# A nanobody against a CHRD domain-containing protein

The binder covers a patch of strands and loops on a CHRD domain-containing protein from Pseudomonadota. Histidines and nonpolar side chains line the strands, flanked by one loop bearing proline and valine and another bearing lysine.

Target sequence: MPPVQTLAVGSGTIDVAADGTVSGSVKTTGVDGMAAHIHHGAAGANGPVIIPLTKGDAGTWSVPAGAKLTPEQMKAYQAGELYVNVHSAANKGGEVRAQLKP

Starting nanobody sequence: QVQLVESGGSLVQPGGSLRLSCAASGRTDLIYIVGWFRQAPGKEREFVAAIYLLFDDTNYADSAKGRFTLSRDNTKNTVYLQMNSLKPDDTAVYYCAAGSLSDDLTRLEEYHYWGQGTQVTVSS

Predicted starting complex, target first:
Amino acid sequence: MPPVQTLAVGSGTIDVAADGTVSGSVKTTGVDGMAAHIHHGAAGANGPVIIPLTKGDAGTWSVPAGAKLTPEQMKAYQAGELYVNVHSAANKGGEVRAQLKP
Amino acid sequence: QVQLVESGGSLVQPGGSLRLSCAASGRTDLIYIVGWFRQAPGKEREFVAAIYLLFDDTNYADSAKGRFTLSRDNTKNTVYLQMNSLKPDDTAVYYCAAGSLSDDLTRLEEYHYWGQGTQVTVSS
Repeated sequence: MPPVQTLAVGSGTIDVAADGTVSGSVKTTGVDGMAAHIHHGAAGANGPVIIPLTKGDAGTWSVPAGAKLTPEQMKAYQAGELYVNVHSAANKGGEVRAQLKP
Repeated sequence: QVQLVESGGSLVQPGGSLRLSCAASGRTDLIYIVGWFRQAPGKEREFVAAIYLLFDDTNYADSAKGRFTLSRDNTKNTVYLQMNSLKPDDTAVYYCAAGSLSDDLTRLEEYHYWGQGTQVTVSS
């Protein structure tokens, strides 16, 4: 997928407050998503899941209520080392990905 | 966050069998693949077998096919590696590893949590 045969498009916002509280959502089109997460990883690298996102309607994935970064994860966020990723059956490693911008 | 503990490693004669266990604890909702790797003295850590937790879909190294079988007990957050027809070449430290969803389960970099390892020795 991705460069393979996708028309996938991602949009939305993920917000990180000063106290580490995370909120927001992303929406994709052209993706049959099976899971979505916020991960810890620099651009070009894969990393562990830190926050699983909740599936909503029409390709929407939302940060669950109460989601909060640890101090270490906040440092990663400030360094540009967190990303959101939507996984599909065709692209289990991820189909739509974007680094979170501090 | 996620801790993995292997057990079941032992000394066994050629042709024998062992069952390795990998028990996961902590934030187990963050892991999506579990794999077994092994490392013999002086060699690189190599892939043995792995499973996608969401699909129960398994992948085996050529050296393991037909002899090793993965299974799991979801109620105990445990993955098992049944090892039959063991050979001296299977002697190694066996490591359990876990990670996110990946297109290639054989790559070490797809695994973000690692156990301490359990020794398997096959000796006549």

Numbering is sequential along each chain and follows no antibody scheme. All structures and binding outcomes here are computed from modeled complexes, not measured. Each round is built on and compared with the parent sequence, the best design up to that point.

## CDR1 and CDR3 at the strands and flanking loops

Round 1 makes the CDR1 substitution Y32->H, and the predicted change in binding is a decrease. Both side chains hydrogen-bond to and rest against target H37, but only tyrosine also reaches target V49. Losing that nonpolar contact may explain the drop, although binder F55 gains contact with target A89.

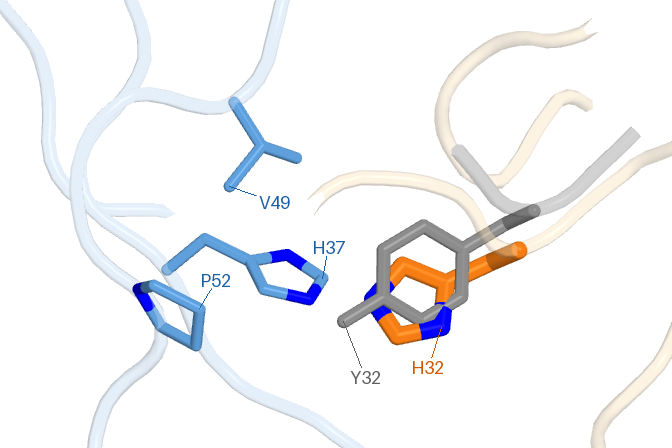
Y32->H near target H37, V49 and P52, with the old side chain gray, the new one orange and target residues blue. Throughout, dashed lines are the polar contacts of just the one model drawn; the description keeps to bonds found in a majority of the models.

In round 2, D103->Y in CDR3 sharply lowers predicted affinity relative to the parent sequence. The aspartate lies against target N91 and K92 and hydrogen-bonds to the backbone of K92 and G93. The variant has no reliable placement, perhaps because a bulky ring cannot replace a compact acceptor at this loop.

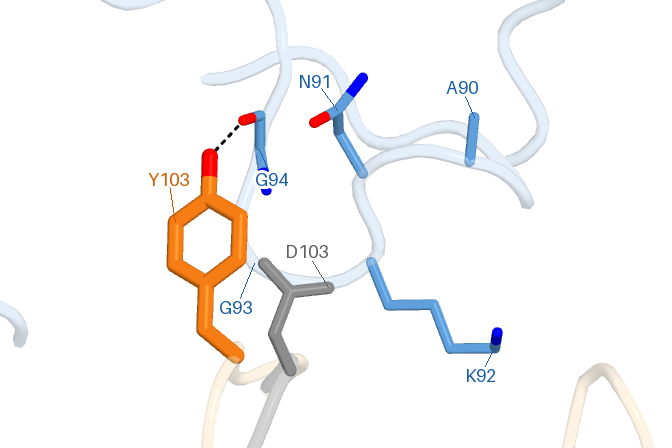
D103->Y beside target A90, N91, K92, G93 and G94.

Round 3 tries S100->A in CDR3, giving what is predicted to be a better binder. Serine grazes target H39, G47, V49 and H87, and alanine grazes all but H87. A methyl group may suit this spot better than a hydroxyl with no hydrogen-bond partner on the target. A100 joins the parent sequence.

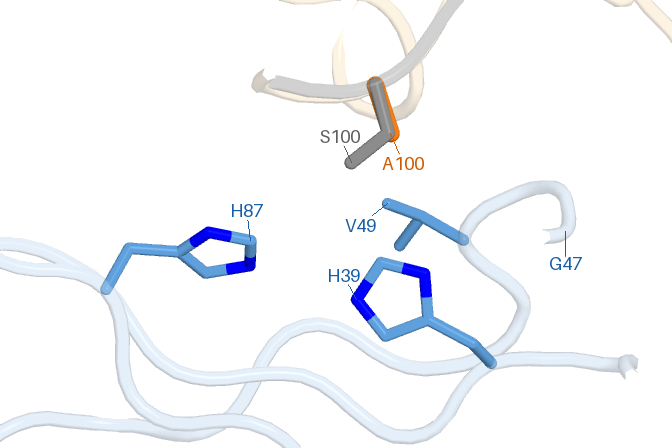
S100->A with target H39, G47, V49 and H87.

## The CDR2 side and the target's N46–V49 loop

For round 4, D29->A in CDR1 with F55->Y in CDR2, the model expects binding to fall steeply. Binder position 29 loses a faint contact with target P52, while either ring at 55 lies against target M34 and K92. These small differences do not explain the loss or show which substitution causes it.

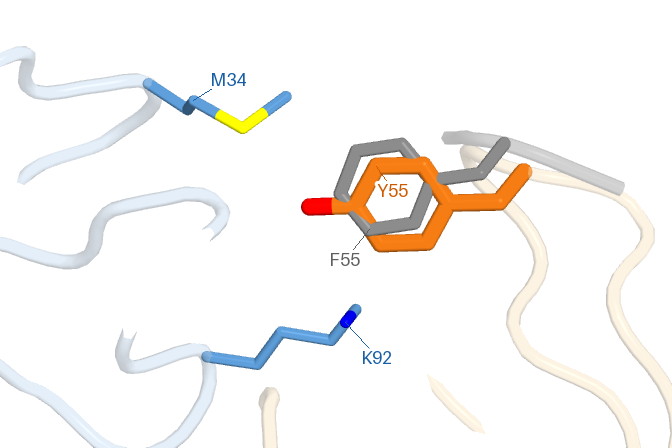
F55->Y beside target M34 and K92.

Carrying Y52->R, L108->P and H112->Y in round 5, the binder is predicted to attach more firmly. In CDR3, Y112 keeps histidine's contacts with target G47 and P48 and adds a hydrogen bond to the G47 backbone, a plausible benefit. In CDR2, R52 retains contact with target K92 despite their like charges. Position 108 has no stable target contact either way, and binder F55 gains target A89. This round cannot divide the credit, and all three substitutions carry forward.

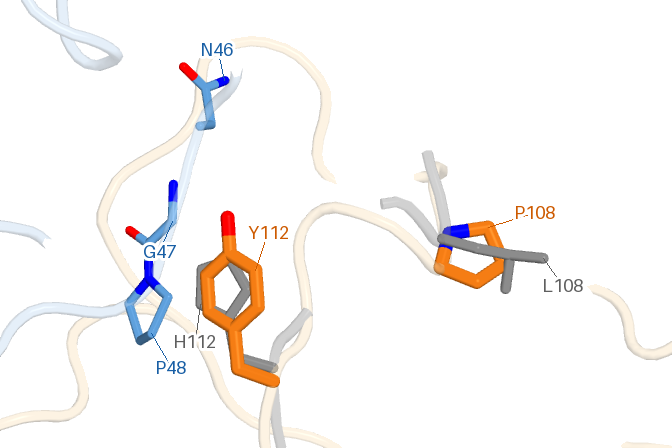
H112->Y and L108->P, shown with target N46, G47 and P48.

Round 6 combines R27->D, Y112->F and Y113->F, and the predicted change in binding is a large decrease. In the parent sequence, binder R27 brushes target I50 and P52, and binder Y113 brushes P48 and V49. Phenylalanine at 112 lacks the hydroxyl to bond with G47, but the charge reversal at 27 could also matter. The variant cannot be placed with confidence.

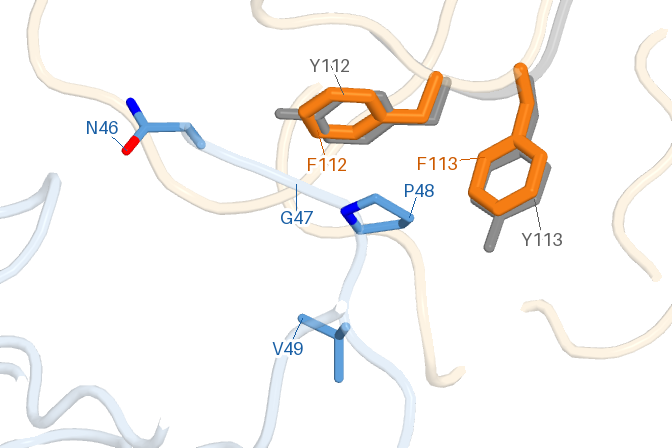
Y112->F and Y113->F along target N46, G47, P48 and V49.

In round 7, the reversion A100->S lowers predicted affinity from the parent baseline. Both residues lightly touch target H39, G47 and V49, and binder F55 gains target S88. The contacts do not explain the decline, but it agrees with round 3 in favoring alanine.

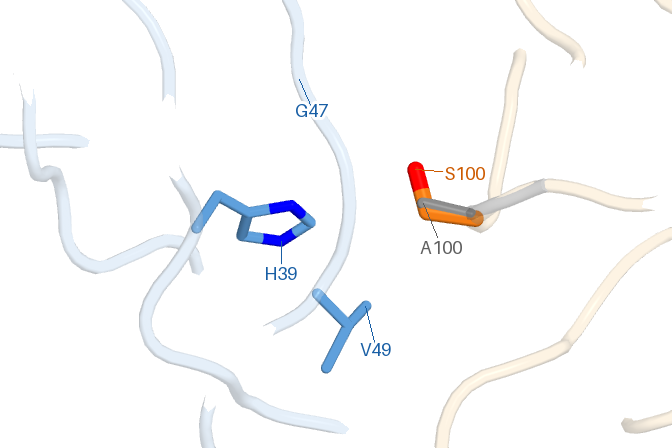
A100->S near target H39, G47 and V49.

Round 8 pairs Y112->L with Y113->N, giving a much worse binder by prediction. Both aromatic rings near target P48 are gone, and leucine cannot supply a side-chain hydrogen bond to G47. With no dependable model of the complex, that explanation remains an inference.

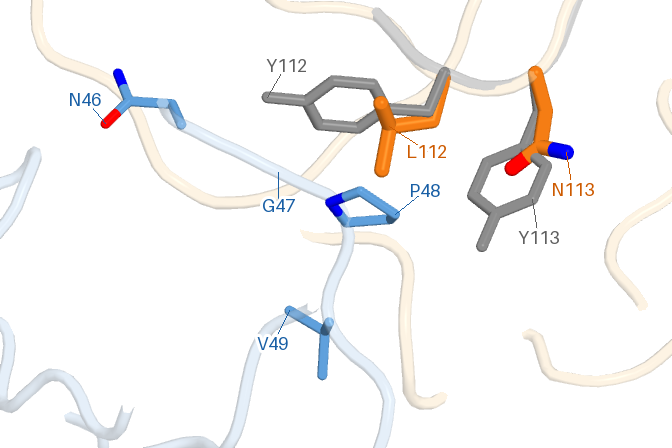
Y112->L and Y113->N overlaid on the parent pose, with target N46, G47, P48 and V49.

## The V49–P52 patch and neighboring loops

For round 9, L30->I in CDR1 with Y112->G, the model expects a large fall in binding. Binder L30 normally covers the nonpolar patch of target V49, I50 and P52. Isoleucine branches differently there, while glycine removes the whole side chain facing G47 and P48. Either could contribute, and the variant's position is uncertain.

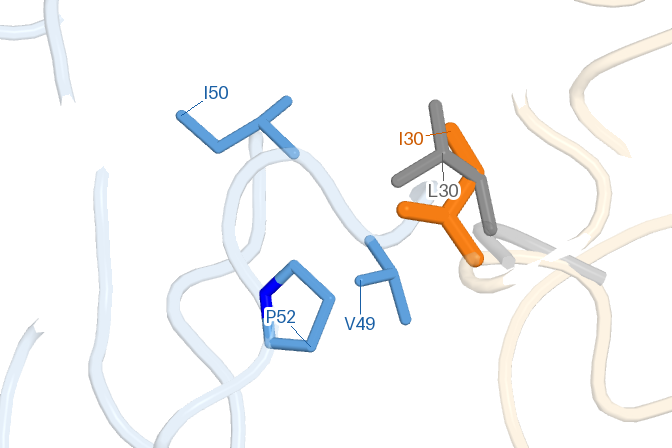
L30->I at target V49, I50 and P52.

Carrying only Y112->H in round 10, the binder is expected to attach less firmly. Histidine still lies against target G47 and P48 but loses the backbone hydrogen bond, and binder E110 loses its bond to target N46. This isolates a benefit of tyrosine, whose longer reach probably helps secure the loop.

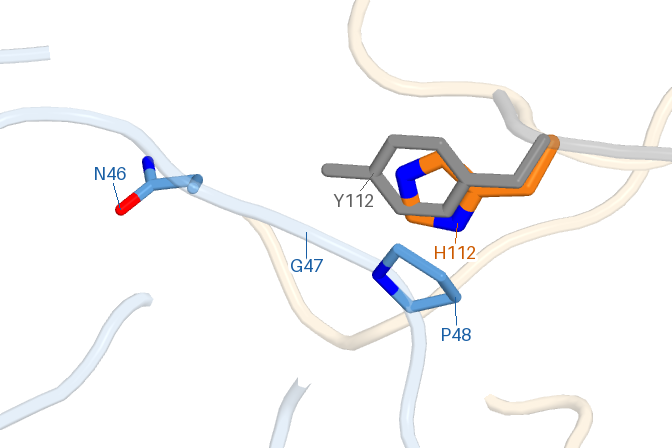
Y112->H beside target N46, G47 and P48.

Round 11 introduces L30->M, Y32->R and S102->D, and the predicted change in binding is a steep decrease. Binder L30 and Y32 both meet target V49 in the parent sequence, while binder S102 skims target K92 and G93. Flexible methionine and charged arginine may fit the V49 patch poorly, but no trustworthy pose emerges to separate the effects.

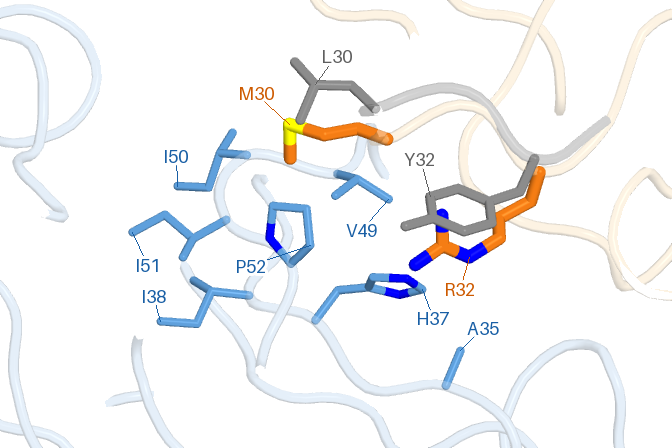
Y32->R and L30->M overlaid on the parent pose, with target A35, H37, I38, V49, I50, I51 and P52.

In round 12, L30->Y, R52->Y and E110->A together put predicted affinity far below that of the parent sequence. Tyrosine may crowd the V49–P52 patch, and alanine cannot keep the glutamate's hydrogen bond to target N46. Tyrosine at 52 already contacts target K92 in the starting design, making it a less obvious suspect. The variant's contacts cannot be reliably assigned.

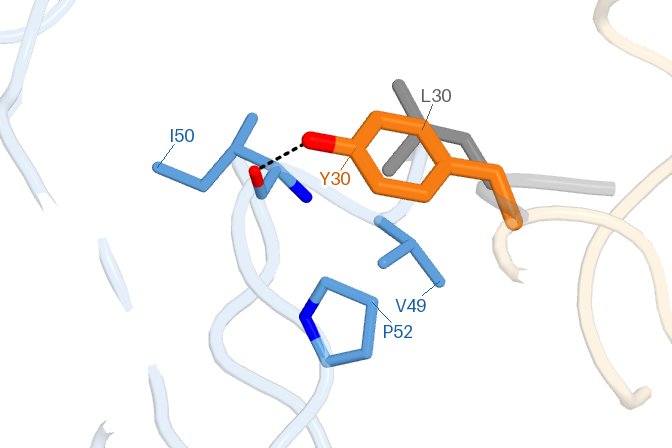
L30->Y against target V49, I50 and P52.

Round 13 tests L30->S, Y32->F and D103->N, yielding a far worse predicted binder. Serine gives up leucine's nonpolar bulk, and phenylalanine cannot donate tyrosine's hydrogen bond to target H37. Asparagine removes the charge from the side chain that binds the target's K92–G93 backbone. The model settles on no convincing complex, and no single cause is established.

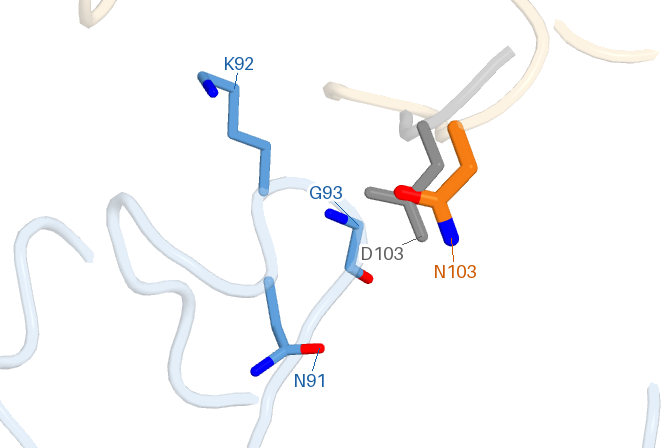
D103->N overlaid on the parent pose, beside target N91, K92 and G93.

## Around H37, G47 and M34

For round 14, Y32->F, R52->Y and Y112->H, the model expects binding to fall. F32 still meets target H37 and V49 but makes no hydrogen bond, and Y52 meets target K92 without the charge repulsion. Binder L101 gains target M34, while F55 loses A89. The bonds to target G47 and N46 disappear as in round 10, so H112 could account for the decline.

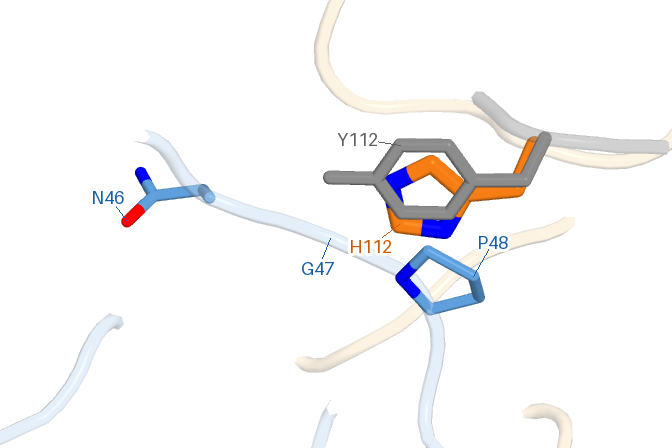
Y112->H with target N46, G47 and P48.

Carrying S102->R in round 15, the binder is predicted to attach about as firmly as before. Serine only skims target K92 and G93, whereas arginine reaches target N46 and hydrogen-bonds to the G47 backbone. The cost of ordering a long, flexible side chain may offset these contacts. The parent sequence keeps S102.

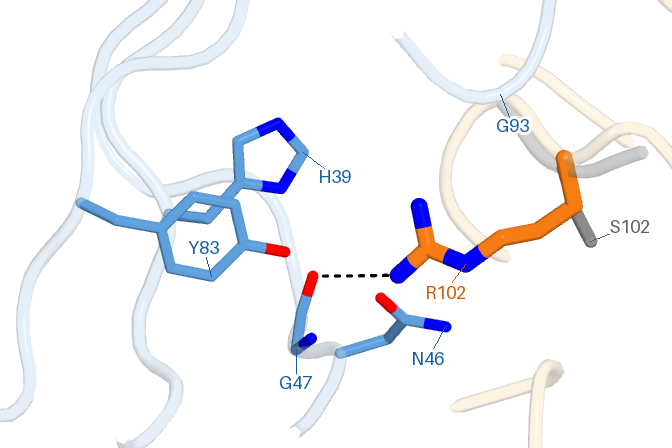
S102->R among target H39, N46, G47, Y83 and G93.

Round 16 combines I33->M in CDR1 with L54->V in CDR2, and the predicted change in binding is an increase. Neither residue at 33 holds a target contact. L54 merely brushes target M34 and A35, while V54 sits against M34. Binder F55 gains target S88 and binder D57 gains K92, although the hydrogen bonds from Y32 to target H37 and from D103 to the K92 backbone are lost. A closer CDR2 fit may outweigh those losses, but neither substitution is isolated. Both carry forward.

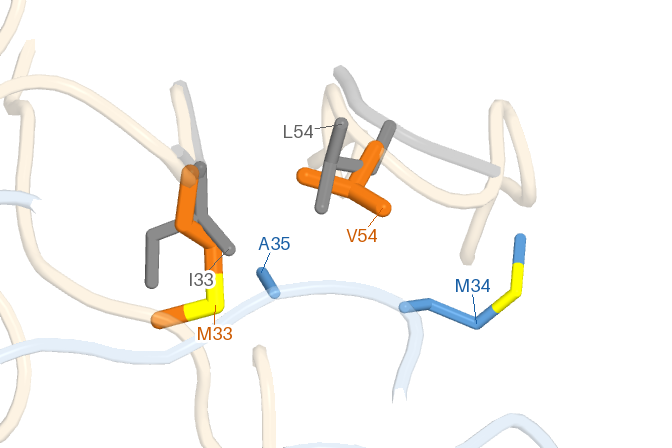
L54->V and I33->M, shown with target M34 and A35.

In round 17, Y32->H with Y112->R greatly lowers predicted affinity relative to the parent sequence. These replace the tyrosines that contact target H37 and V49 on one side and G47 and P48 on the other. The variant's pose is unresolved. Round 1 suggests that H32 contributes, and arginine may be a poor substitute for a ring against proline.

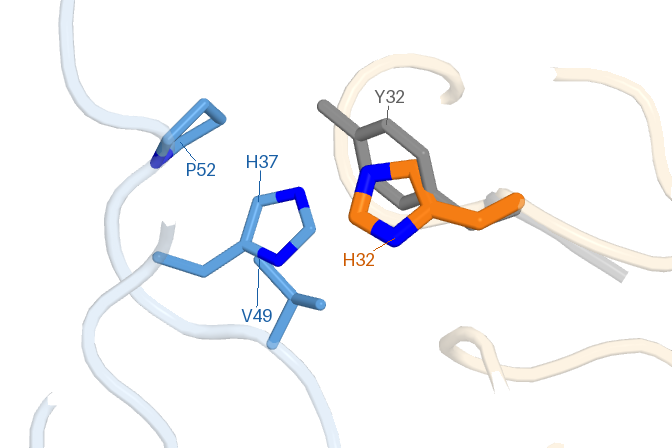
Y32->H overlaid on the parent pose, near target H37, V49 and P52.

## The complete interface

The best design comes from round 16 and carries I33->M, Y52->R, L54->V, S100->A, L108->P and H112->Y. It is predicted to bind far better than the start, with a confidently modeled interface.

Final sequence: QVQLVESGGSLVQPGGSLRLSCAASGRTDLIYMVGWFRQAPGKEREFVAAIRLVFDDTNYADSAKGRFTLSRDNTKNTVYLQMNSLKPDDTAVYYCAAGALSDDLTRPEEYYYWGQGTQVTVSS

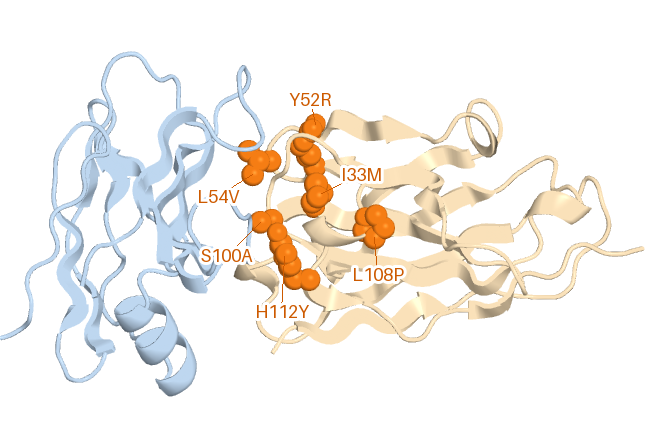
The final complex, with the target pale blue, the binder pale orange and side chains that differ from the start as orange spheres.

The predictions favor tyrosine at binder position 112, resting on target G47 and P48 and bonding to the G47 backbone, with binder E110 bonding to N46. They favor a large ring at 32 across target H37 and V49, whose hydrogen bond appears dispensable, and alanine over serine at 100. At 103, compact aspartate suits the target backbone at G93.

The remaining support comes from positions not tested alone. Binder L30 covers target V49, I50 and P52, L101 meets H87, and V54 and F55 supply nonpolar contact with M34. Binder R52, F55 and D57 gather around target K92, though arginine's own value is unproven.

The predictions argue against histidine at 32 or 112, tyrosine at 103, and replacing several contact residues at once. Extra contacts alone, as with R102, need not improve predicted binding.